# Mutational analysis of a minibinder against ribosomal protein L18e

The target is the 50S ribosomal protein L18e from the DPANN group.

Target sequence: MNEISKTTLKKRSKNKTAPELVETISLALKNPAWLSVTKILSGPTRSFSAINLDNIDSKTKAGDTVLIPGKVLSKGELTKKLRIVALSFSEKVKEKVKESKSELVTILEEIKKNPKFEGIKLITNTK

Starting binder sequence: HHHHHLREIVEERLELFRRAFENIYEEFMEDEGEEEREEFERAYEEEYEKFKREMYEILEENQ

Folding the sequences together gives this model.
Amino acid sequence: MNEISKTTLKKRSKNKTAPELVETISLALKNPAWLSVTKILSGPTRSFSAINLDNIDSKTKAGDTVLIPGKVLSKGELTKKLRIVALSFSEKVKEKVKESKSELVTILEEIKKNPKFEGIKLITNTK
Amino acid sequence: HHHHHLREIVEERLELFRRAFENIYEEFMEDEGEEEREEFERAYEEEYEKFKREMYEILEENQ
Repeated sequence: MNEISKTTLKKRSKNKTAPELVETISLALKNPAWLSVTKILSGPTRSFSAINLDNIDSKTKAGDTVLIPGKVLSKGELTKKLRIVALSFSEKVKEKVKESKSELVTILEEIKKNPKFEGIKLITNTK
Repeated sequence: HHHHHLREIVEERLELFRRAFENIYEEFMEDEGEEEREEFERAYEEEYEKFKREMYEILEENQ
């Protein structure tokens, strides 16, 4: 009964953030400064951001904290040290950011430490 | 006056909660098995009811 396919285990391992995602919604809505992020996540599905590293790199300066309301994708490279806040990161992104010594932070973690949304640059698909 | 504005905010936040859940479900749960999706749905229902209760408690405290 405990035999699970390797593929199933990989998917479960990658997606074991489901309770964290629900808590993220709740906490963001309790913090007025984060409402703009929540409104993006609640909008049409096309507003859900999926942004590659090279686009992030081109729009940032070293030391920036940036927020992607959605996913970070792995195309391109980061040339500088950043704090990147998002809902999720691919495994390739996690590997690539080690070279630039950038920090990956979930939205939930950031809200807990920064409820006032200070010093965060919001990057979306529309710009 | 405060009460009317705050109630509209609470109701908007409940709607935003529901919509964000639906979008996150589509983005992150589409490829999961039925058990994982059911777990996410249960977590949602529990957290939504808690959030709703907390929002209406804030509304009552400001009357």

All structures and binding outcomes here are predicted computationally rather than measured.

## Step 1: F21G, I24L, F28Y

The binder bearing F21G, I24L and F28Y is predicted to outperform the starting design. On helix 1, position 21 still only grazes target I25. L24 keeps target L21, I25 and F48 but releases L87, while Y28 keeps L87 and releases F48. Helix 2 gains contacts, with E39 and A43 reaching target P19 and Y44 reaching target V22, which suggests a closer fit. The mutations share the credit, and this variant becomes the parent sequence.

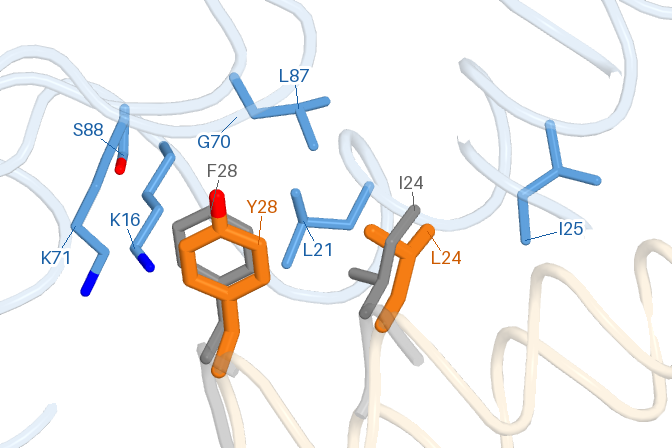
F28Y and I24L near target L21, I25 and L87, with old side chains gray, new ones orange and target residues blue. Throughout, dashed lines are the polar contacts of just the one model drawn; the text counts only contacts that most of the models share.

## Step 2: A43E, E47V

In the A43E/E47V variant, the binder's predicted hold is weaker. E43 still meets target P19, but V47 loses the hydrogen bond to target S26, and binder N23 leaves target F48. The lost contacts or the new charge beside proline may be responsible. The parent sequence stands.

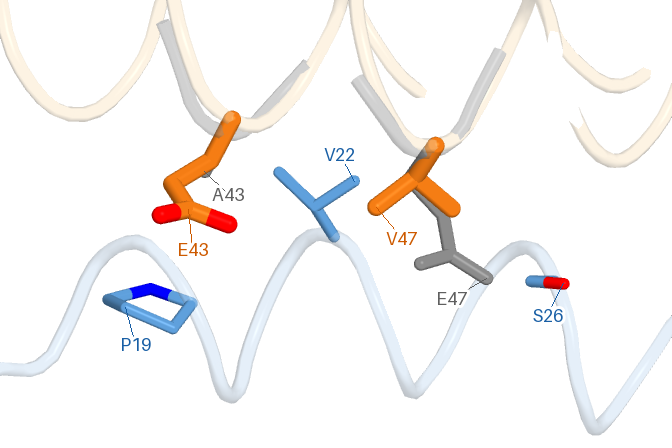
E47V and A43E beside target P19, V22 and S26.

## Step 3: R19F, E39A, A43M

Versus the parent sequence, R19F/E39A/A43M is predicted to bind far worse. In the parent, R19 lies against target S42, and E39 and A43 against target P19. The larger hydrophobic groups may fit poorly there, but the variant cannot be placed reliably, so its contacts are unknown.

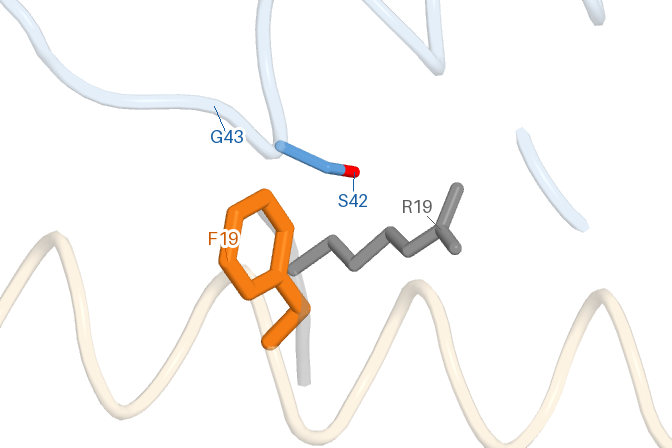
R19F beside target S42 and G43.

## Step 4: M29I, E47V

The binder bearing M29I and E47V is predicted to outperform the parent sequence. I29 retains methionine's contact with target A18. V47 gives up the hydrogen bond to target S26 and rests against V22 and E23, while binder F17 also reaches V22. That bond thus appears dispensable, perhaps offset by better hydrophobic packing. Both mutations enter the parent sequence.

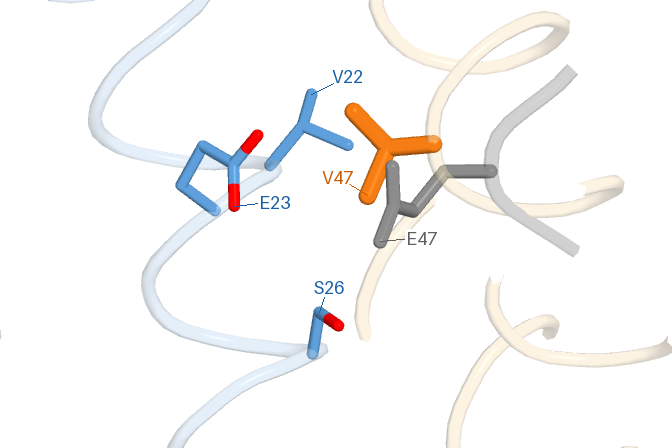
E47V beside target V22, E23 and S26.

## Step 5: E39R, V47M, F51K

In the E39R/V47M/F51K variant, the computed hold is far weaker, with no dependable binding mode. Along helix 2, these mutations reverse a charge beside target A18 and P19, lengthen the side chain at target V22, and replace the ring covering target S26, L29 and K30. Lysine there may repel K30.

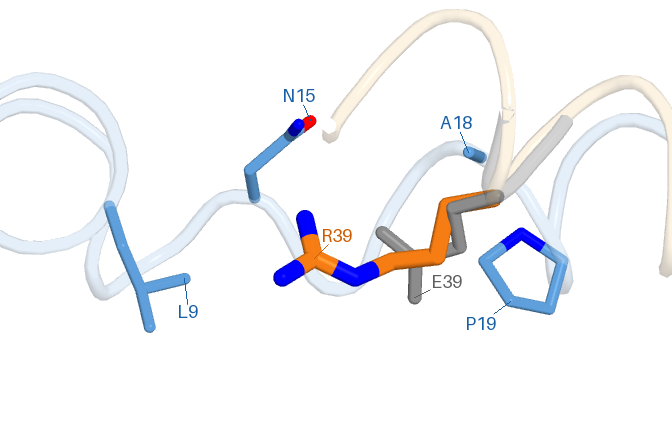
E39R, overlaid on the parent's pose, near target N15, A18 and P19.

## Step 6: A43E, Y44F

Versus the parent sequence, A43E/Y44F is expected to bind worse. Positions 43 and 44 still touch target P19 and V22, respectively, so the contacts do not explain the decline. As in step 2, glutamate may suit the nonpolar proline ring poorly, although A43E is not tested alone.

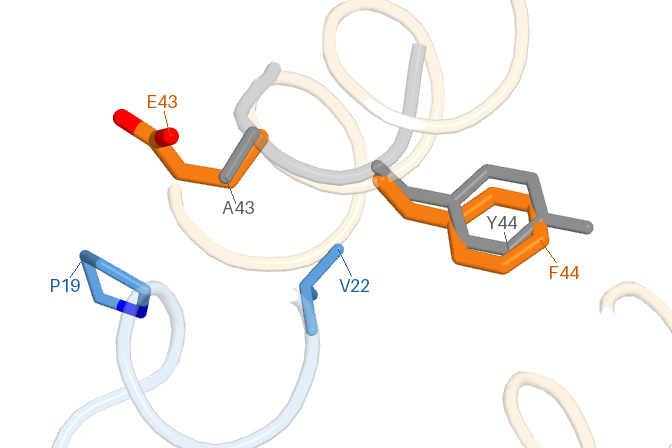
A43E and Y44F beside target P19 and V22.

## Step 7: L16M, F17D

The binder bearing L16M and F17D is predicted to fall far below the parent sequence, and its placement is uncertain. In the parent, L16 touches target L29 and hydrogen-bonds through its backbone to target S42, while F17 covers target V22, I25, S26 and L29. Burying aspartate against this largely nonpolar patch is probably costly.

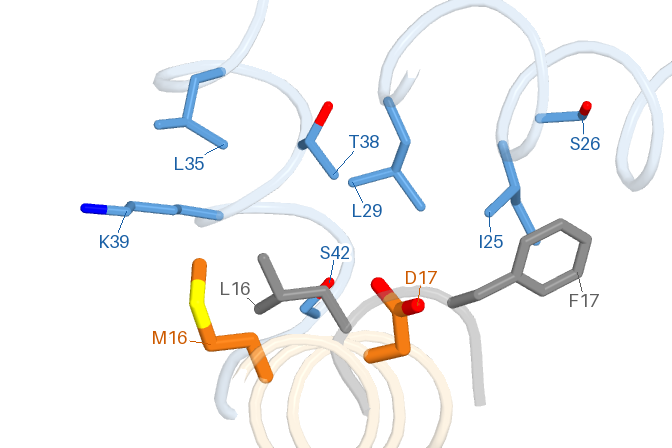
F17D and L16M, overlaid on the parent's pose, near target I25, L29 and S42.

## Step 8: F17L, Y28F, E35K

In the F17L/Y28F/E35K variant, the modelled hold is much weaker, and no reliable complex emerges. Y28F restores the starting residue beside target L21, F48 and L87, and binder E35 has no consistent partner. Suspicion therefore falls on leucine, which may underfill the space F17 occupies.

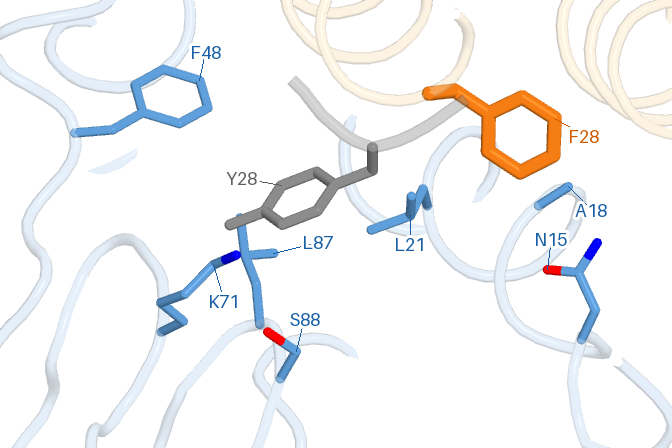
Y28F, overlaid on the parent's pose, near target L21, F48 and L87.

## Step 9: R13Q, F51W

Versus the parent sequence, R13Q/F51W is predicted to bind far worse, with its orientation unresolved. Binder R13 only brushes target L29 and L35, whereas F51 sits against target S26, L29 and K30. Tryptophan preserves aromatic character but may be too bulky there.

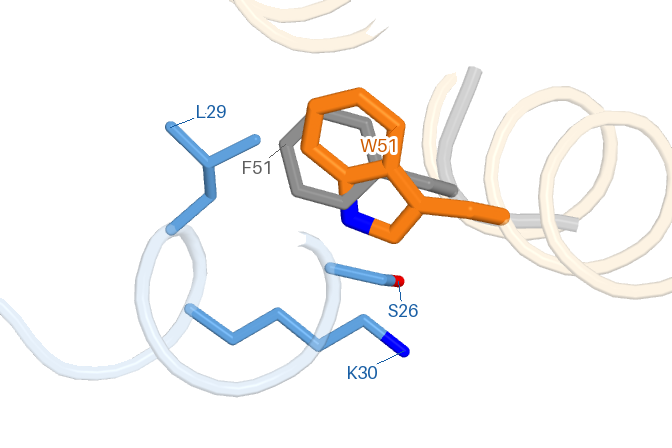
F51W beside target S26, L29 and K30.

## Step 10: L16P, E54T

The binder bearing L16P and E54T is expected to underperform the parent sequence greatly, and it has no trustworthy placement. Proline probably distorts helix 1 where its backbone bonds to target S42, and threonine cannot reproduce the salt bridge from E54 to target K30.

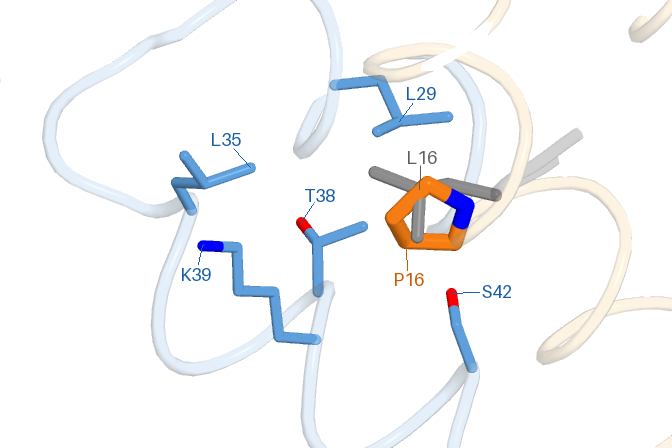
L16P, overlaid on the parent's pose, near target L29, K39 and S42.

## Step 11: G21Y, L24I, Y44F

In the G21Y/L24I/Y44F variant, the predicted hold is far weaker. The binder shifts, with position 24 trading target I25 and F48 for A18 and V22, while F44 stays on V22. Binder L16 loses its hydrogen bond to target S42, R19 leaves S42, and A20 leaves target L41. New contacts from binder R13 and N23 apparently do not compensate. Y21 finds no lasting partner, and its bulk may displace the helix.

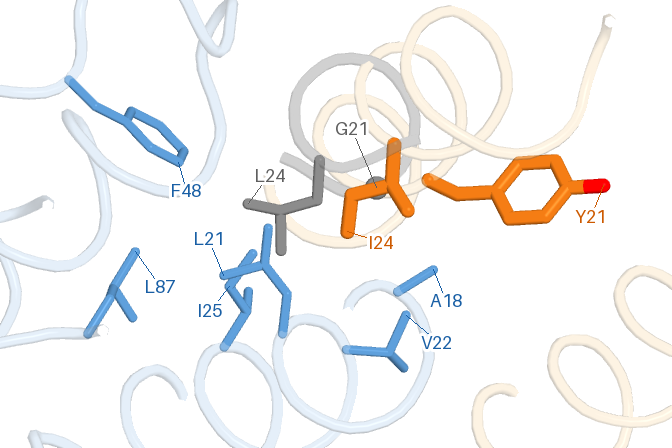
L24I and G21Y near target A18, L21, V22, I25 and F48.

## Step 12: G21E, E36M, F40Y

Versus the parent sequence, G21E/E36M/F40Y is computed to bind far worse, without a settled geometry. Binder E36 only skims target R12. Likelier causes are the charge introduced near target I25 and the hydroxyl added to the ring facing nonpolar target A18 and V22.

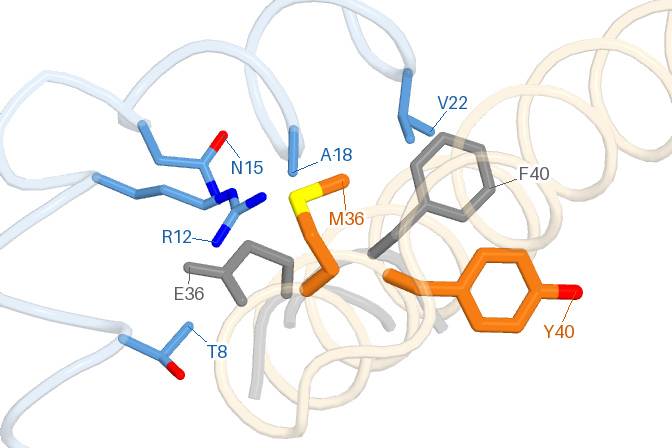
E36M and F40Y, overlaid on the parent's pose, near target R12, A18 and V22.

## Step 13: E36R, E39K, F51L

The binder bearing E36R, E39K and F51L is predicted to trail the parent sequence by a wide margin. R36 merely grazes target K14 and A18, and K39 loses target A18 and P19. L51 retains target K30 but not S26 or L29. Although binder R13 now leans on L29, helix 2 appears to loosen at both ends.

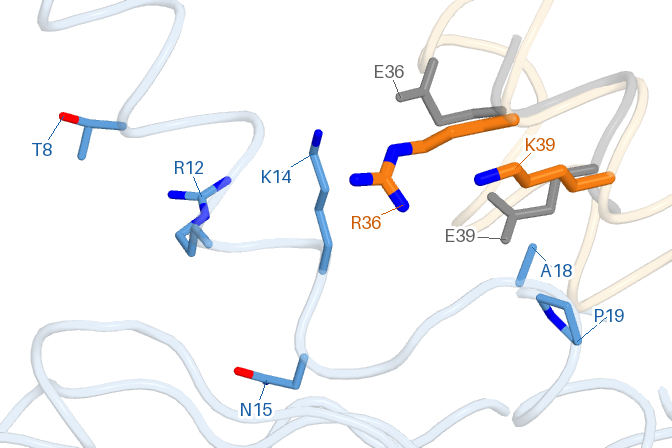
E36R and E39K near target R12, K14, A18 and P19.

## Step 14: R13K, F40E, E54R

In the R13K/F40E/E54R variant, the expected hold is far weaker, and the complex is poorly defined. R13K is conservative, but F40E offers a carboxylate to nonpolar target A18 and V22. E54R may also turn attraction to target K30 into repulsion.

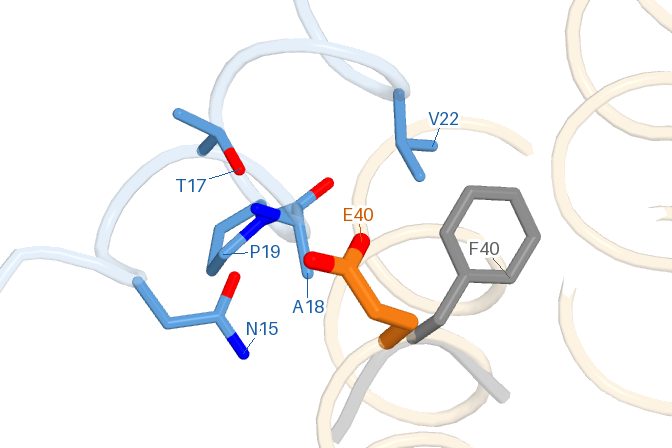
F40E, overlaid on the parent's pose, near target A18, P19 and V22.

## Step 15: F40I, V47N, F51T

Versus the parent sequence, F40I/V47N/F51T is predicted to bind much worse, with no credible arrangement on the target. Helix 2 loses aromatic bulk and becomes more polar, which probably erodes its cover of target A18, V22 and L29.

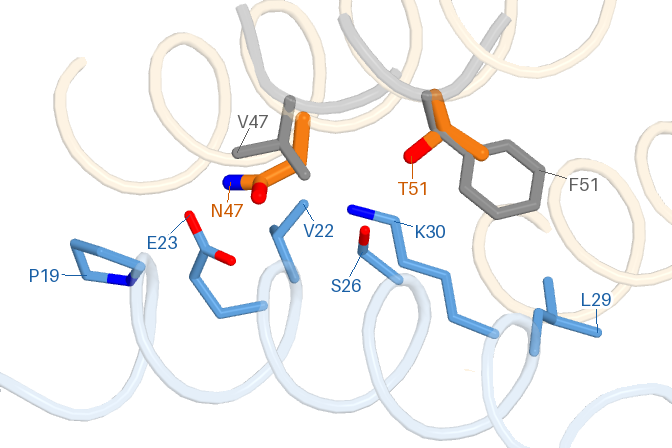
F51T and V47N, overlaid on the parent's pose, near target V22, E23, S26 and L29.

## Step 16: E35D, F40Y, F51D

The binder bearing E35D, F40Y and F51D is predicted to fare far worse than the parent sequence, and its position is indeterminate. Binder E35 has no stable contact to lose. Aspartate beside target L29 and a hydroxyl near target A18 and V22 are more plausible liabilities.

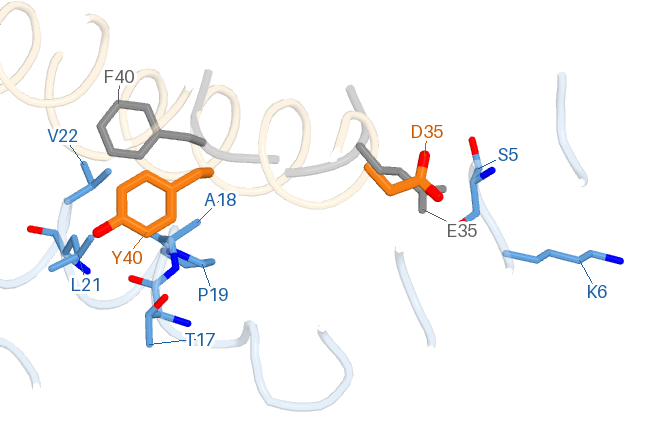
F40Y and E35D, overlaid on the parent's pose, near target K6, A18 and V22.

## Step 17: F17Q, E35S

In the F17Q/E35S variant, the computed hold is much weaker, and no clear interface emerges. Because binder E35 does not steadily engage the target, the likelier cause is a polar amide replacing the ring against target V22, I25 and L29.

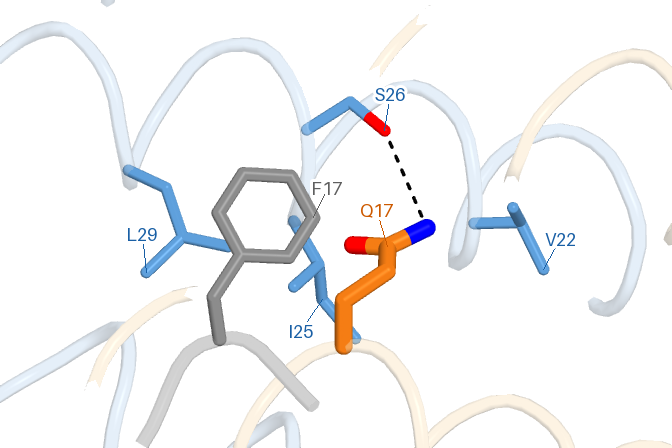
F17Q beside target V22, I25, S26 and L29.

## Step 18: E32D, F40M, F51L

Versus the parent sequence, E32D/F40M/F51L is expected to bind far worse, and it cannot be positioned with confidence. Shortening E32, in the binder's loop, may strain its salt bridge with target R12. Methionine and leucine remain hydrophobic but may not match the broad faces of the rings they replace.

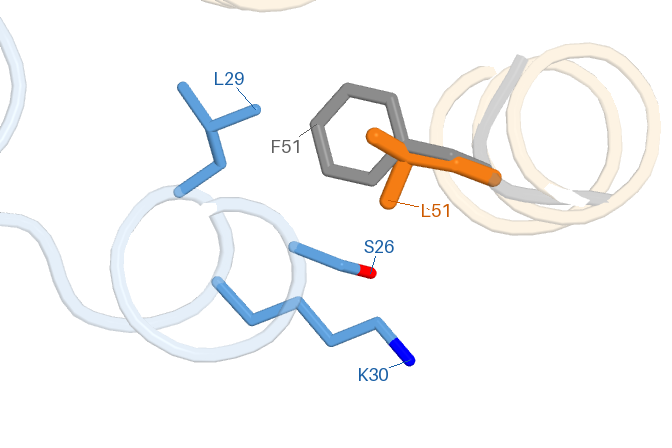
F51L beside target S26, L29 and K30.

## Step 19: F17M, A43F

The binder bearing F17M and A43F is predicted to underperform the parent sequence severely, leaving its contacts uncertain. Flexible methionine may cover target I25 and L29 less well than a ring, and phenylalanine may crowd target P19.

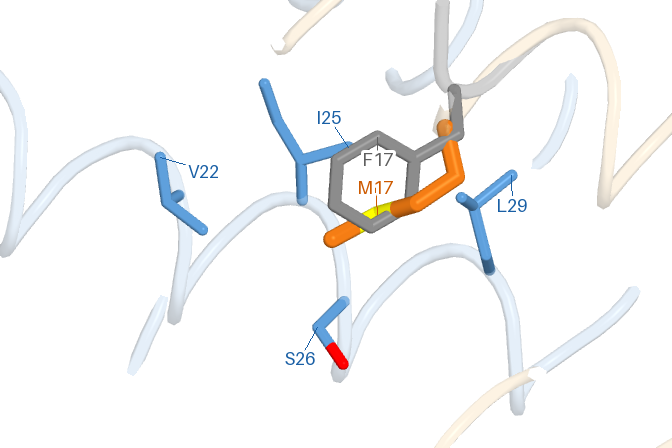
F17M beside target V22, I25, S26 and L29.

## What the predictions favor

The best design comes from step 4 and carries F21G, I24L, F28Y, M29I and E47V. It is predicted to bind far better than the starting design, through a confidently modelled interface.

Final binder sequence: HHHHHLREIVEERLELFRRAGENLYEEYIEDEGEEEREEFERAYEEVYEKFKREMYEILEENQ

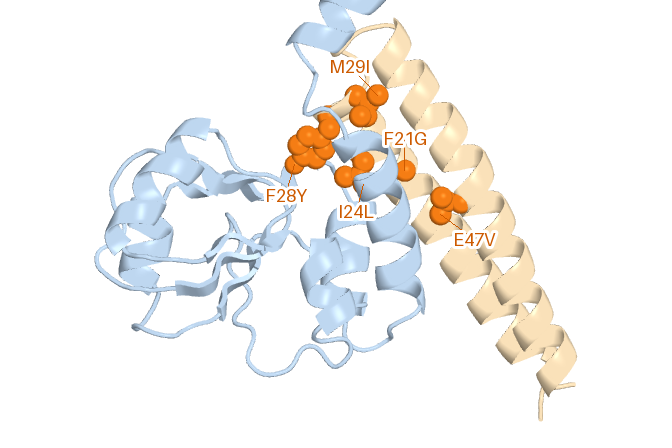
The final complex, with the target pale blue, the binder pale orange and side chains that differ from the start as orange spheres.

The predictions favor a hydrophobic binder face along the target helix spanning A18 to K30. Phenylalanine appears best suited to binder positions 17, 40 and 51, which together cover target A18, V22, I25, S26, L29 and K30. Every variant replacing one of these rings is predicted to bind far worse, although other mutations always accompany the replacement.

On helix 1, the favored design sets L24 and Y28 against target L21 and F48, and I29 against target A18, with glycine at position 21. Binder L16 and N23 supply hydrogen bonds to the target's L41–G43 segment. On helix 2, small A43 meets target P19, while Y44 and V47 flank target V22. Acidic binder residues E32 and E54 pair with target R12 and K30 at the edges.

The predictions disfavor variants that put charged or polar groups at the phenylalanine sites, bulk or charge at binder positions 21 and 43, basic residues at 39 or 54, or proline within helix 1.